Target, holo-[acyl-carrier-protein] synthase from Chloroflexota: MLRCGIDMIEHERVAAGIERLGERFLNRFFTPGERTDCEDAPHRLAARLAGKEAVAKALGTGIGDVRWVDIEIRVDNPRKRPTLHLHGNAAKLSTEMGLTQWDISLCHTNEYASAMAVAMGSPLQTP

Starting antibody Fv (numbered sequentially along each chain, with heavy and light residues prefixed H: and L: and target residues unprefixed): VH: QVQLVQSGAEVKKPGASVKVSCKAFGYTFTDYLIHWVRQAPGQGLEWVGWINPDNGKSNYAQKFQGRVTMTRDTSISTAYMELSRLRSDDTAVYYCARLDLDIFAFDIWGQGTMVTVSS VL: DIQMTQSPSSVSASVGDRVTIACRASESIYFFLNWYQQRPGKAPQLLIYAASSLHSGVPSRFSGSGSGTDFTLTINSLQPEDFATYYCQQDSFLTITFGGGTKLEIK

The predicted pose of the binder on its target:
């Protein structure tokens, strides 16, 4: 099984969310680790949000109640590539689909952030 | 019980101002945004703006810039919307609504305040 | 601003029928699409958030689907209390817009 998702979001939407909701927006969409990694900068946070949406697309439309913080994307130093950490219902869905390997790539321009997620694995059960 | 209770109906002449209140019950007033939405008779819903009760910041739809002011009094858990230079096409029911920050939707609505602008 | 186009503007149906209401955004709003029900003389009430998630207490005969620009509200096996006007609403964090509404009337 091979799954992928891609998404893009404007930096301005993330900046507007912070302006409207402050800490409540940040804590709703981002883990403390992600906020630390991004230094709360809107363009860096937008890349994580695009990544979470890309992961959600790879998991399918059945994840409406997956919390955004259940999809965690860490970049712990400047040279390391992003790493994906699934929690809660996102981890449960990934396991149920037999998706055992994930990779993610982040990119941004002056105005947009984008992300691509790829997942693969052997189905736990065949139809 | 979580609810929003609005002030009573108002009749105004063109050029006047109206101030509608929205009192919050059953939750921490400063934890949620208050949005204002209006509905002209027989028409759909139209977003007016929001206020953040915690810090008093607000944002208005472009159509209402310069005519609307949103304020709040945290000591009595009440939000206000004031619309000035009223015109007959401002006749509408004005709703306040709470934005739920976990779902980004209006989960609690006030009962509405009818504002009638007539000569 | 992001334009929200609802169709149809009205529909007549009978109790027990299945009804589908469409909502289209002028640009991608991802999953940030909500559905509200408004009975005559009452304030709107939340039905569905995040395109497909049922709000607490909403009957399972209501369902939502879609992402990006095209969204659908479906009501299976209409009940008498379902005759109302339905609105979609987007929140792009920049602006908020409602669709024009769909009036569901008894046939």
């Amino acid at each position: 099984m091979l799954r992928c998702g891609i998404d893009m979001i404007e930096h301005e939407r993330v900046a507007a969310g912070i302006e409207r909701l402050g800490e409540r927006f940040l804590n709703r969409f981002f883990t403390p680790g992600e906020r630390t990694d991004c230094e709360d900068a809107p363009h860096r946070l937008a890349a994580r949000l695009a990544g979470k949406e890309a992961v959600a697309k790879a998991l399918g439309t059945g994840i409406g109640d997956v919390r955004w913080v259940d999809i965690e994307i860490r970049v712990d130093n400047p040279r390391k590539r992003p790493t994906l950490h699934l929690h809660g219902n996102a981890a449960k869905l990934s396991t149920e689909m037999g998706l055992t390997q994930w990779d993610i790539s982040l990119c941004h321009t002056n105005e947009y952030a984008s992300a691509m997620a790829v997942a693969m694995g052997s189905p736990l059960q065949t139809p | 019980q979580v609810q929003l209770v609005q002030s009573g109906a108002e009749v105004k002449k063109p050029g006047a101002s109206v101030k509608v209140s929205c009192k919050a019950f059953g939750y921490t007033f400063t934890d949620y945004l208050i949005h204002w939405v209006r509905q002209a008779p027989g028409q759909g819903l139209e977003w007016v703006g929001w206020i953040n009760p915690d810090n008093g910041k607000s944002n208005y739809a472009q159509k209402f810039q310069g005519r609307v002011t949103m304020t709040r009094d945290t000591s009595i858990s009440t939000a206000y919307m004031e619309l000035s230079r009223l015109r007959s096409d401002d006749t509408a029911v004005y709703y306040c609504a709470r934005l739920d920050l976990d779902i980004f939707a209006f989960d609690i609505w006030g009962q509405g305040t009818m504002v009638t602008v007539s000569s | 601003d992001i334009q929200m186009t609802q169709s149809p503007s009205s529909v007549s149906a009978s109790v027990g029928d299945r009804v589908t209401i469409a909502c289209r955004a002028s640009e991608s709003i991802y999953f940030f699409l909500n559905w509200y029900q408004q009975r005559p003389g009452k304030a709107p009430q939340l039905l569905i958030y995040a395109a497909s998630s049922l709000h607490s207490g909403v009957p399972s005969r209501f369902s939502g689907s879609g992402s990006g620009t095209d969204f659908t509200l479906t009501i299976n096996s209409l009940q008498p209390e379902d005759f109302a006007t339905y609105y979609c609403q987007q929140d792009s964090f920049l602006t908020i817009t409602f669709g024009g509404g769909t009036k569901l009337e008894i046939k």

All structures and effects on binding here are computed predictions, not measurements.

What does H:F104I+L:S53N+L:F93G do to the starting design, the initial baseline?

Prediction: Modelled binding is weaker, so the baseline stays. Originally H:F104 rests against L21, R28 and F29, L:F93 lies against F25 and F29, and L:S53 grazes G64. The mutant cannot be placed reliably on the target. Removing the L:F93 ring from its aromatic neighbours is a plausible cost, but the substitutions are not tested separately.

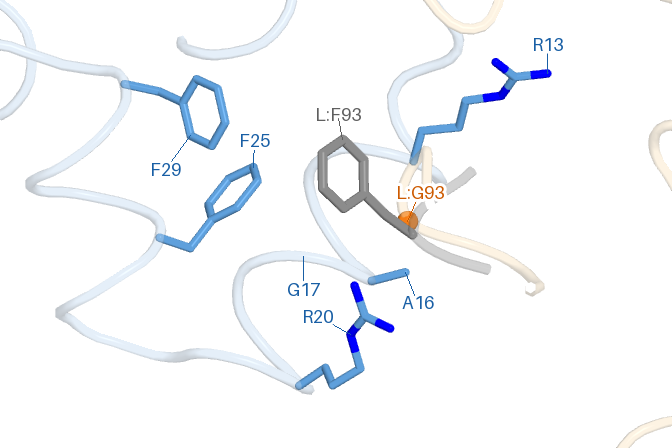
L:F93G with target residues including F25 and F29, showing the old side chain in gray, the new in orange and the target's in blue. Here and below, any dashes link polar atoms that lie close in one sampled model; the text counts only contacts that most of the models share.

How does H:L33G+H:W50Y+L:Y49N compare with the baseline?

Prediction: Expected affinity is about the same, and the mutant is not kept. Glycine gives up the contacts of H:L33 with R20 and L21, while H:Y50 lies against R20 as tryptophan did. Framework position L:49 makes no lasting contact either way. The H:L33 side chain appears dispensable in this combination.

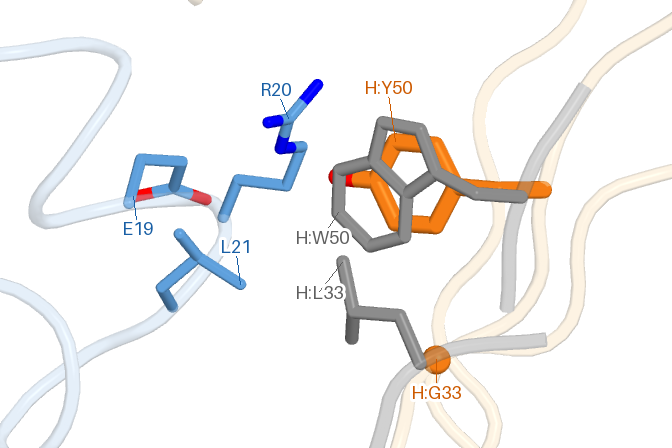
H:W50Y and H:L33G with target E19, R20 and L21.

What follows from H:L101Y+L:I96D?

Prediction: Computed binding hardly changes, leaving the baseline in place. H:Y101 keeps contact with R24 and adds a hydrogen bond to it, but leaves L21. L:D96 turns a glancing contact with R20 into a salt bridge. These polar gains may be offset by lost hydrophobic packing and the cost of shedding water.

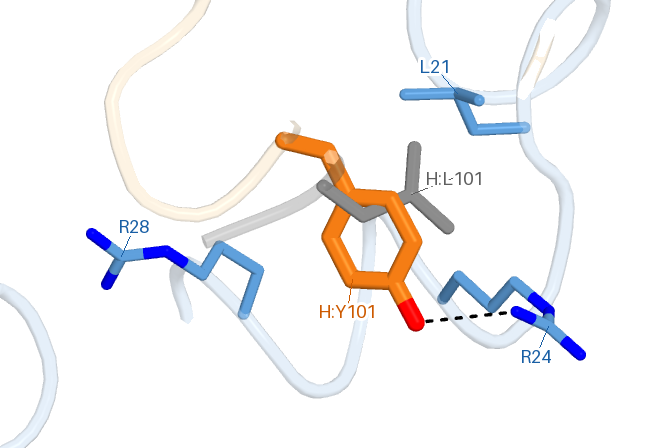
H:L101Y with target L21, R24 and R28.

How does H:L101R+H:F104Y fare?

Prediction: It is expected to leave affinity roughly unchanged and is set aside. H:R101 loses L21 and brings a positive charge close to R24, whose salt bridge passes from H:D31 to H:D102. H:Y104 retains L21 and R28 but not F29. The nearby aspartate may soften the repulsion between the arginines.

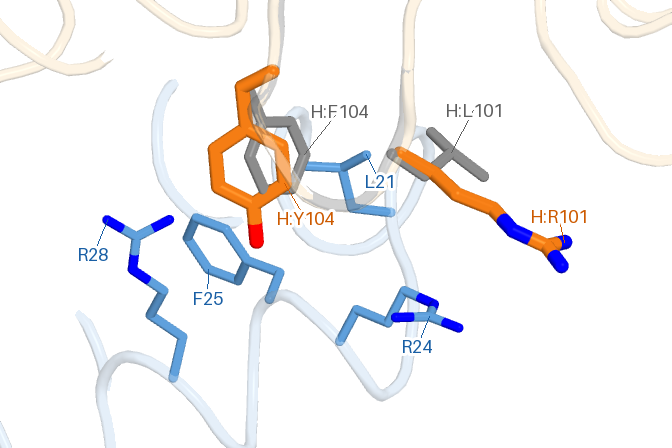
H:F104Y and H:L101R with target L21, R24 and R28, the old binder overlaid on the new pose.

What is the effect of H:D102Y+L:Y49K?

Prediction: Modelled binding is similar, and the baseline stands. H:Y102 trades the salt bridge with R28 for packing against it, and the backbone hydrogen bond survives. L:K49 finds no stable partner on the target. An aromatic ring can lie favorably along arginine, which may compensate for the missing charge.

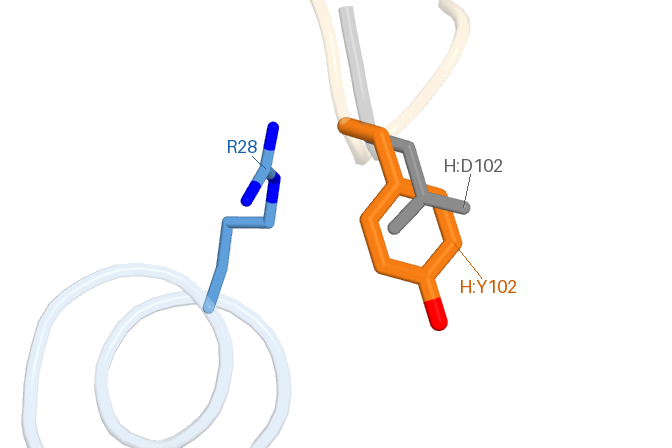
H:D102Y with target R28.

What happens with L:I29S?

Prediction: This substitution is expected to enhance affinity greatly, and it enters the baseline. Isoleucine only brushes R13, whereas serine hydrogen-bonds to it. The surrounding CDR-L1 loop adjusts: a backbone hydrogen bond to R13 passes from L:S28 to L:Y30, which leaves D7 and meets W68. L:F93 also reaches R13. A small polar residue probably suits this charged neighbour and lets the loop settle.

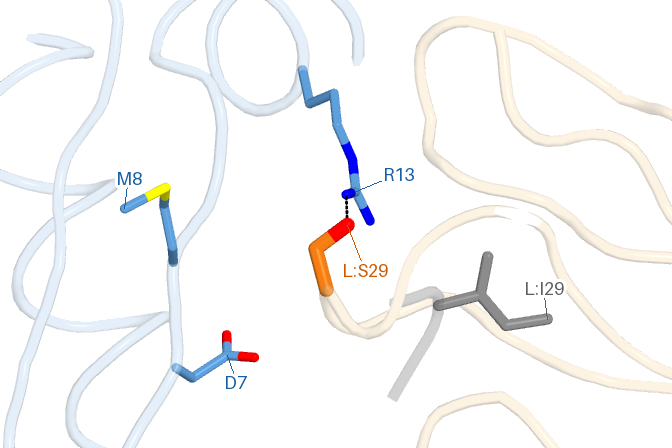
L:I29S with target D7, M8 and R13, the old binder overlaid on the new pose.

How does L:S53G affect this baseline?

Prediction: Expected affinity stays level, so serine is retained. Neither residue at this CDR-L2 position holds a contact with the target, which probably explains the indifference.

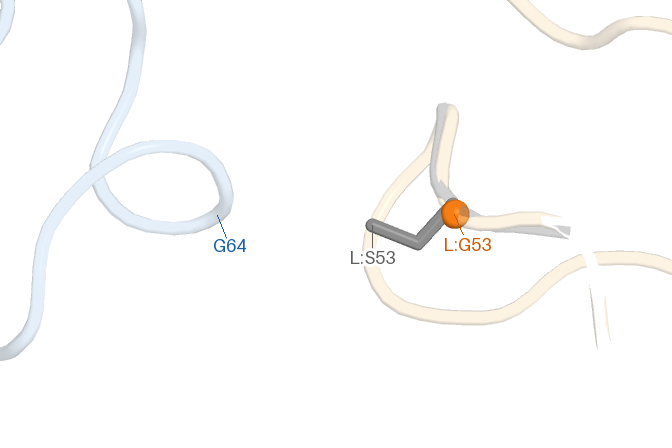
L:S53G with target G64.

What does L:D91S+L:F93M+L:I96T do?

Prediction: Computed binding is weaker, and the mutant is dropped. L:S91 loses the salt bridge to R20, and L:T96 loses a faint contact with the same arginine. L:M93 keeps F25 and F29 but not R13 or G17. The pose shifts, with R20 now hydrogen-bonding to H:S58 and H:N59. Losing the charge, the ring or both could be responsible.

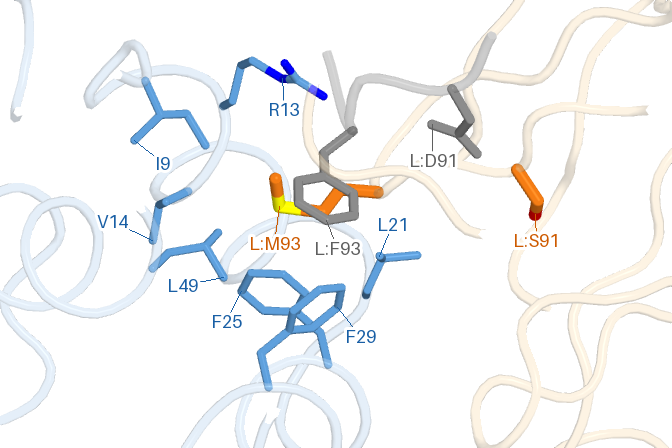
L:F93M and L:D91S with target residues including R13, F25 and F29.

Where does H:F104I+L:F31L+L:F32L stand against the baseline?

Prediction: Its predicted binding is stronger, and all three substitutions carry forward. H:I104 touches L21 and R28, where phenylalanine touched L21 and F29. L:L31 loses a marginal contact with R13, and L:L32 only skims F29, where the ring met both F29 and W68. These mostly thinner contacts do not explain the gain, though smaller side chains might relieve crowding. H:F104I also appears in the first mutant, so its context seems to matter.

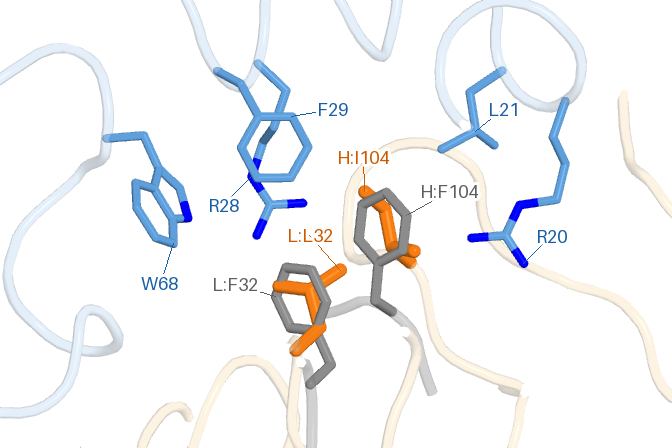
H:F104I and L:F32L with target residues including L21, R28, F29 and W68.

What comes of H:L33I+H:L99I?

Prediction: The pair is expected to reduce affinity and is not adopted. H:I33 still meets R20, H:I99 still grazes L21, and H:H35 gains contact with R20. Isoleucine branches closer to the backbone than leucine does, but the contacts reveal no clear cause.

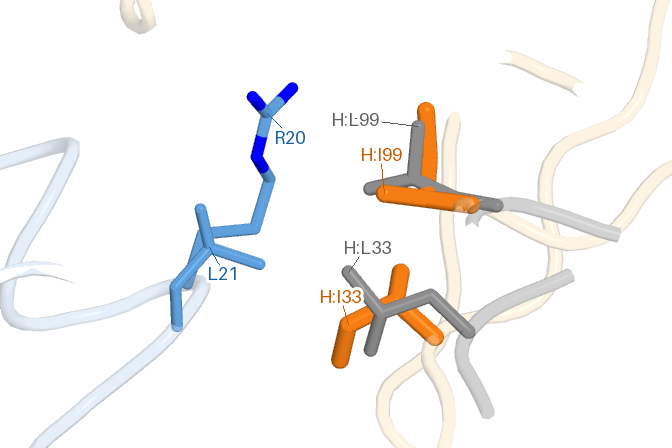
H:L33I and H:L99I with target R20 and L21.

How does H:L99F+L:Y30L+L:L94R compare?

Prediction: Modelled affinity is about equal, so the baseline remains. H:F99 packs more fully against L21, and L:R94 forms a salt bridge with E10. However, L:L30 gives up tyrosine's contacts with F29 and W68 and its backbone hydrogen bond to R13, and scarcely reaches E53. Gains and losses may cancel.

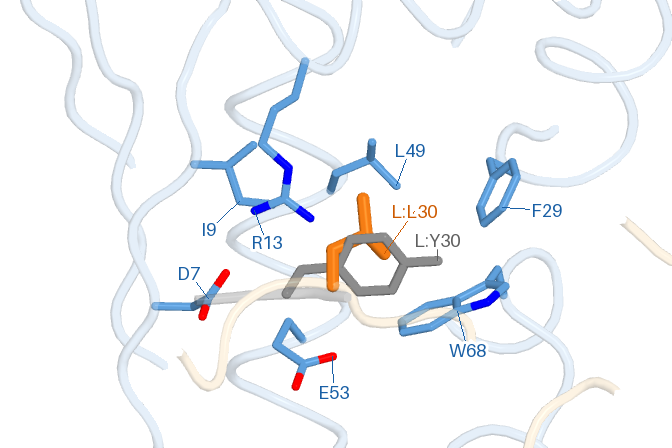
L:Y30L with target residues including R13, F29, E53 and W68.

What about H:L99F+H:L101V+L:L94R?

Prediction: Little change in binding is expected, and nothing is carried forward. H:F99 and H:V101 both settle against L21, with valine keeping R24. Here L:R94 touches only E12, losing leucine's contacts with R13 and A16 and forming no salt bridge. Placing arginine near acidic residues does not guarantee that they pair.

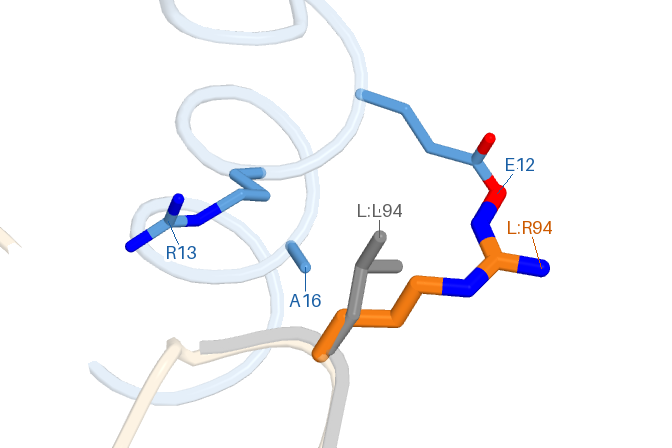
L:L94R with target E12, R13 and A16.

What results from H:I103P+L:S28P?

Prediction: Weaker binding is predicted, so the baseline holds. L:P28 loses the backbone hydrogen bond to the target's K57, and neighbouring L:S29 lets go of R13. H:103 remains marginal to R28, while adjacent H:D102 loses its backbone bond to R28 and moves its salt bridge there from R24. Proline restricts the backbone and lacks an amide hydrogen, so it may disturb either loop.

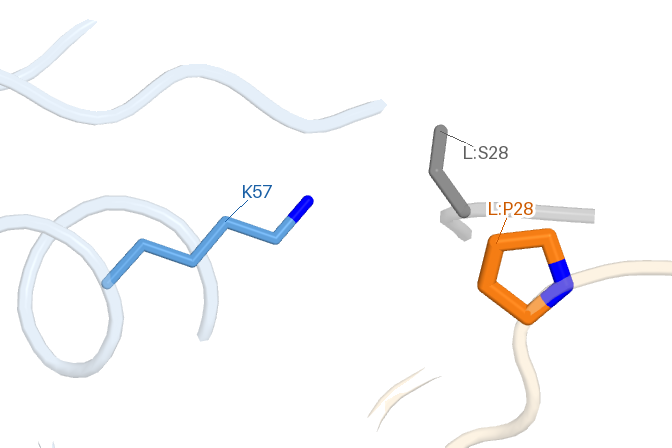
L:S28P with target K57.

How does L:D91Y+L:L94Y fare?

Prediction: It is expected to reduce affinity sharply and is discarded. In the baseline, L:D91 pairs with R20 and L:L94 fits against E12, R13 and A16. The mutant has no dependable modelled pose. Bulky rings may crowd CDR-L3 against this target helix, and, as with L:D91S, the charge facing R20 is gone.

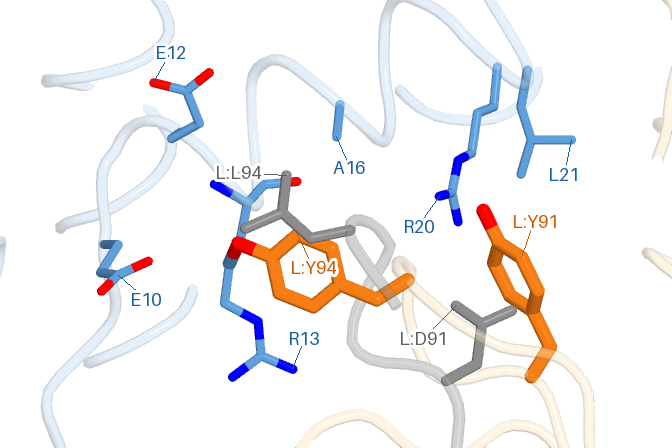
L:L94Y and L:D91Y with target residues including E12, R13, A16 and R20.

What does L:A50V do?

Prediction: Computed affinity is essentially unchanged, and alanine stays. Both residues merely brush R28, so the extra bulk seems to find nothing to grip.

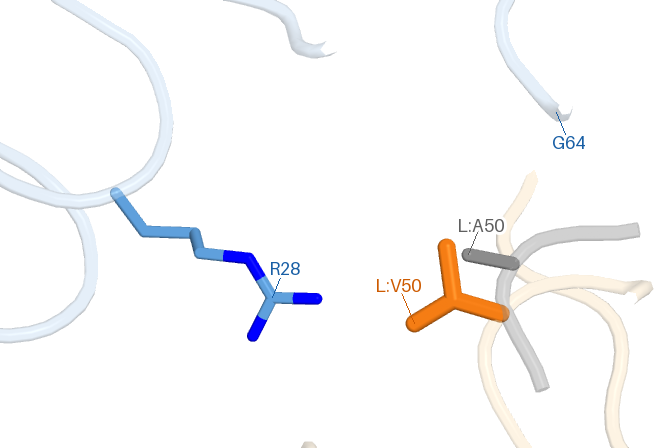
L:A50V with target R28 and G64.

What is the effect of L:Y30F+L:L94R?

Prediction: The mutant is expected to enhance affinity and becomes the baseline. L:F30 keeps F29 and W68 and adds the hydrophobic I9, F25 and L49, with backbone hydrogen bonds to R13 and E53. L:R94 pairs with E10 despite lying near the positive R13, and L:S29 gains hydrogen bonds to D7 and the M8 backbone. Ring burial and charge pairing may both help, but neither substitution is isolated, and earlier mutants containing L:L94R show no net gain.

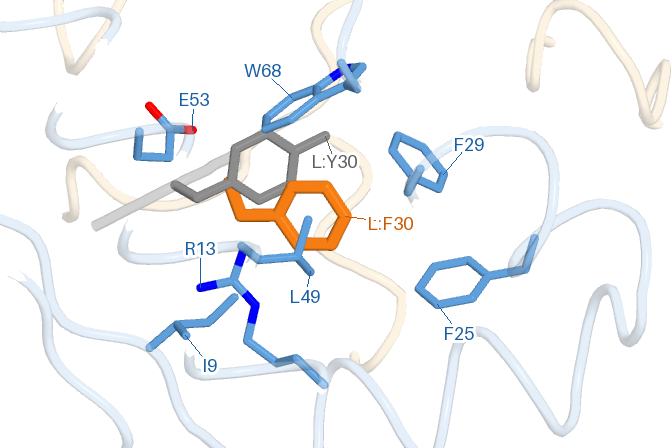
L:Y30F with target residues including I9, F25, F29, L49 and W68.

What happens with L:F30Y+L:L31G?

Prediction: Modelled binding is stronger, and both substitutions are kept. The restored L:Y30 hydrogen-bonds to D7 and lies against D7, I9, L49, E53 and W68, leaving F25 and F29. L:G31 grazes W68, where leucine grazed R13 and E53. L:E27 and L:S28 engage R13, while L:S29 releases D7 and M8. Glycine may give the loop freedom to seat the ring, so this does not show that tyrosine alone beats phenylalanine.

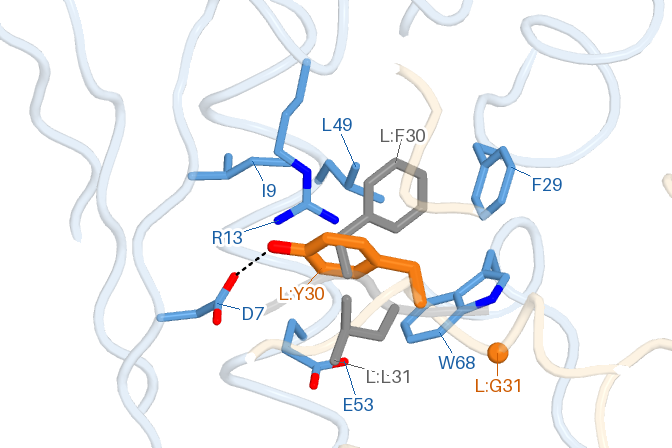
L:F30Y and L:L31G with target residues including D7, I9, L49, E53 and W68.

This last mutant is the best overall, with far stronger predicted binding than the start. It carries H:F104I+L:I29S+L:F31G+L:F32L+L:L94R: VH: QVQLVQSGAEVKKPGASVKVSCKAFGYTFTDYLIHWVRQAPGQGLEWVGWINPDNGKSNYAQKFQGRVTMTRDTSISTAYMELSRLRSDDTAVYYCARLDLDIIAFDIWGQGTMVTVSS VL: DIQMTQSPSSVSASVGDRVTIACRASESSYGLLNWYQQRPGKAPQLLIYAASSLHSGVPSRFSGSGSGTDFTLTINSLQPEDFATYYCQQDSFRTITFGGGTKLEIK

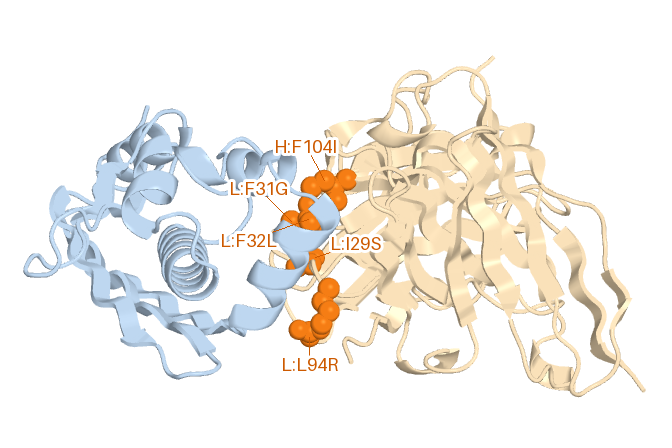
The final complex, with the target pale blue, the binder pale orange and side chains that differ from the start as orange spheres.

Against this target, the predictions favor a small polar residue at L:29 near R13, where serine gives the only gain traced to a single substitution. They favor aromatic rings at L:30, against I9, L49 and W68, and at L:93, against F25 and F29. Residues smaller than phenylalanine are preferred at L:31, L:32 and H:104, at least as a group.

The favored design also complements the target's charges: L:D91 pairs with R20, H:D102 with R24, L:E27 with R13, H:K57 with E19, and L:R94 with E10 and E12. Alongside these, H:L33 and H:W50 cover R20, while H:L101 and H:I104 cover L21. Changes at L:49, L:50 and L:53 show no benefit. Judging from combined substitutions, the predictions disfavor removing the L:91 acid or the L:93 ring, placing tyrosines at L:91 and L:94, prolines at L:28 and H:103, or isoleucines at H:33 and H:99.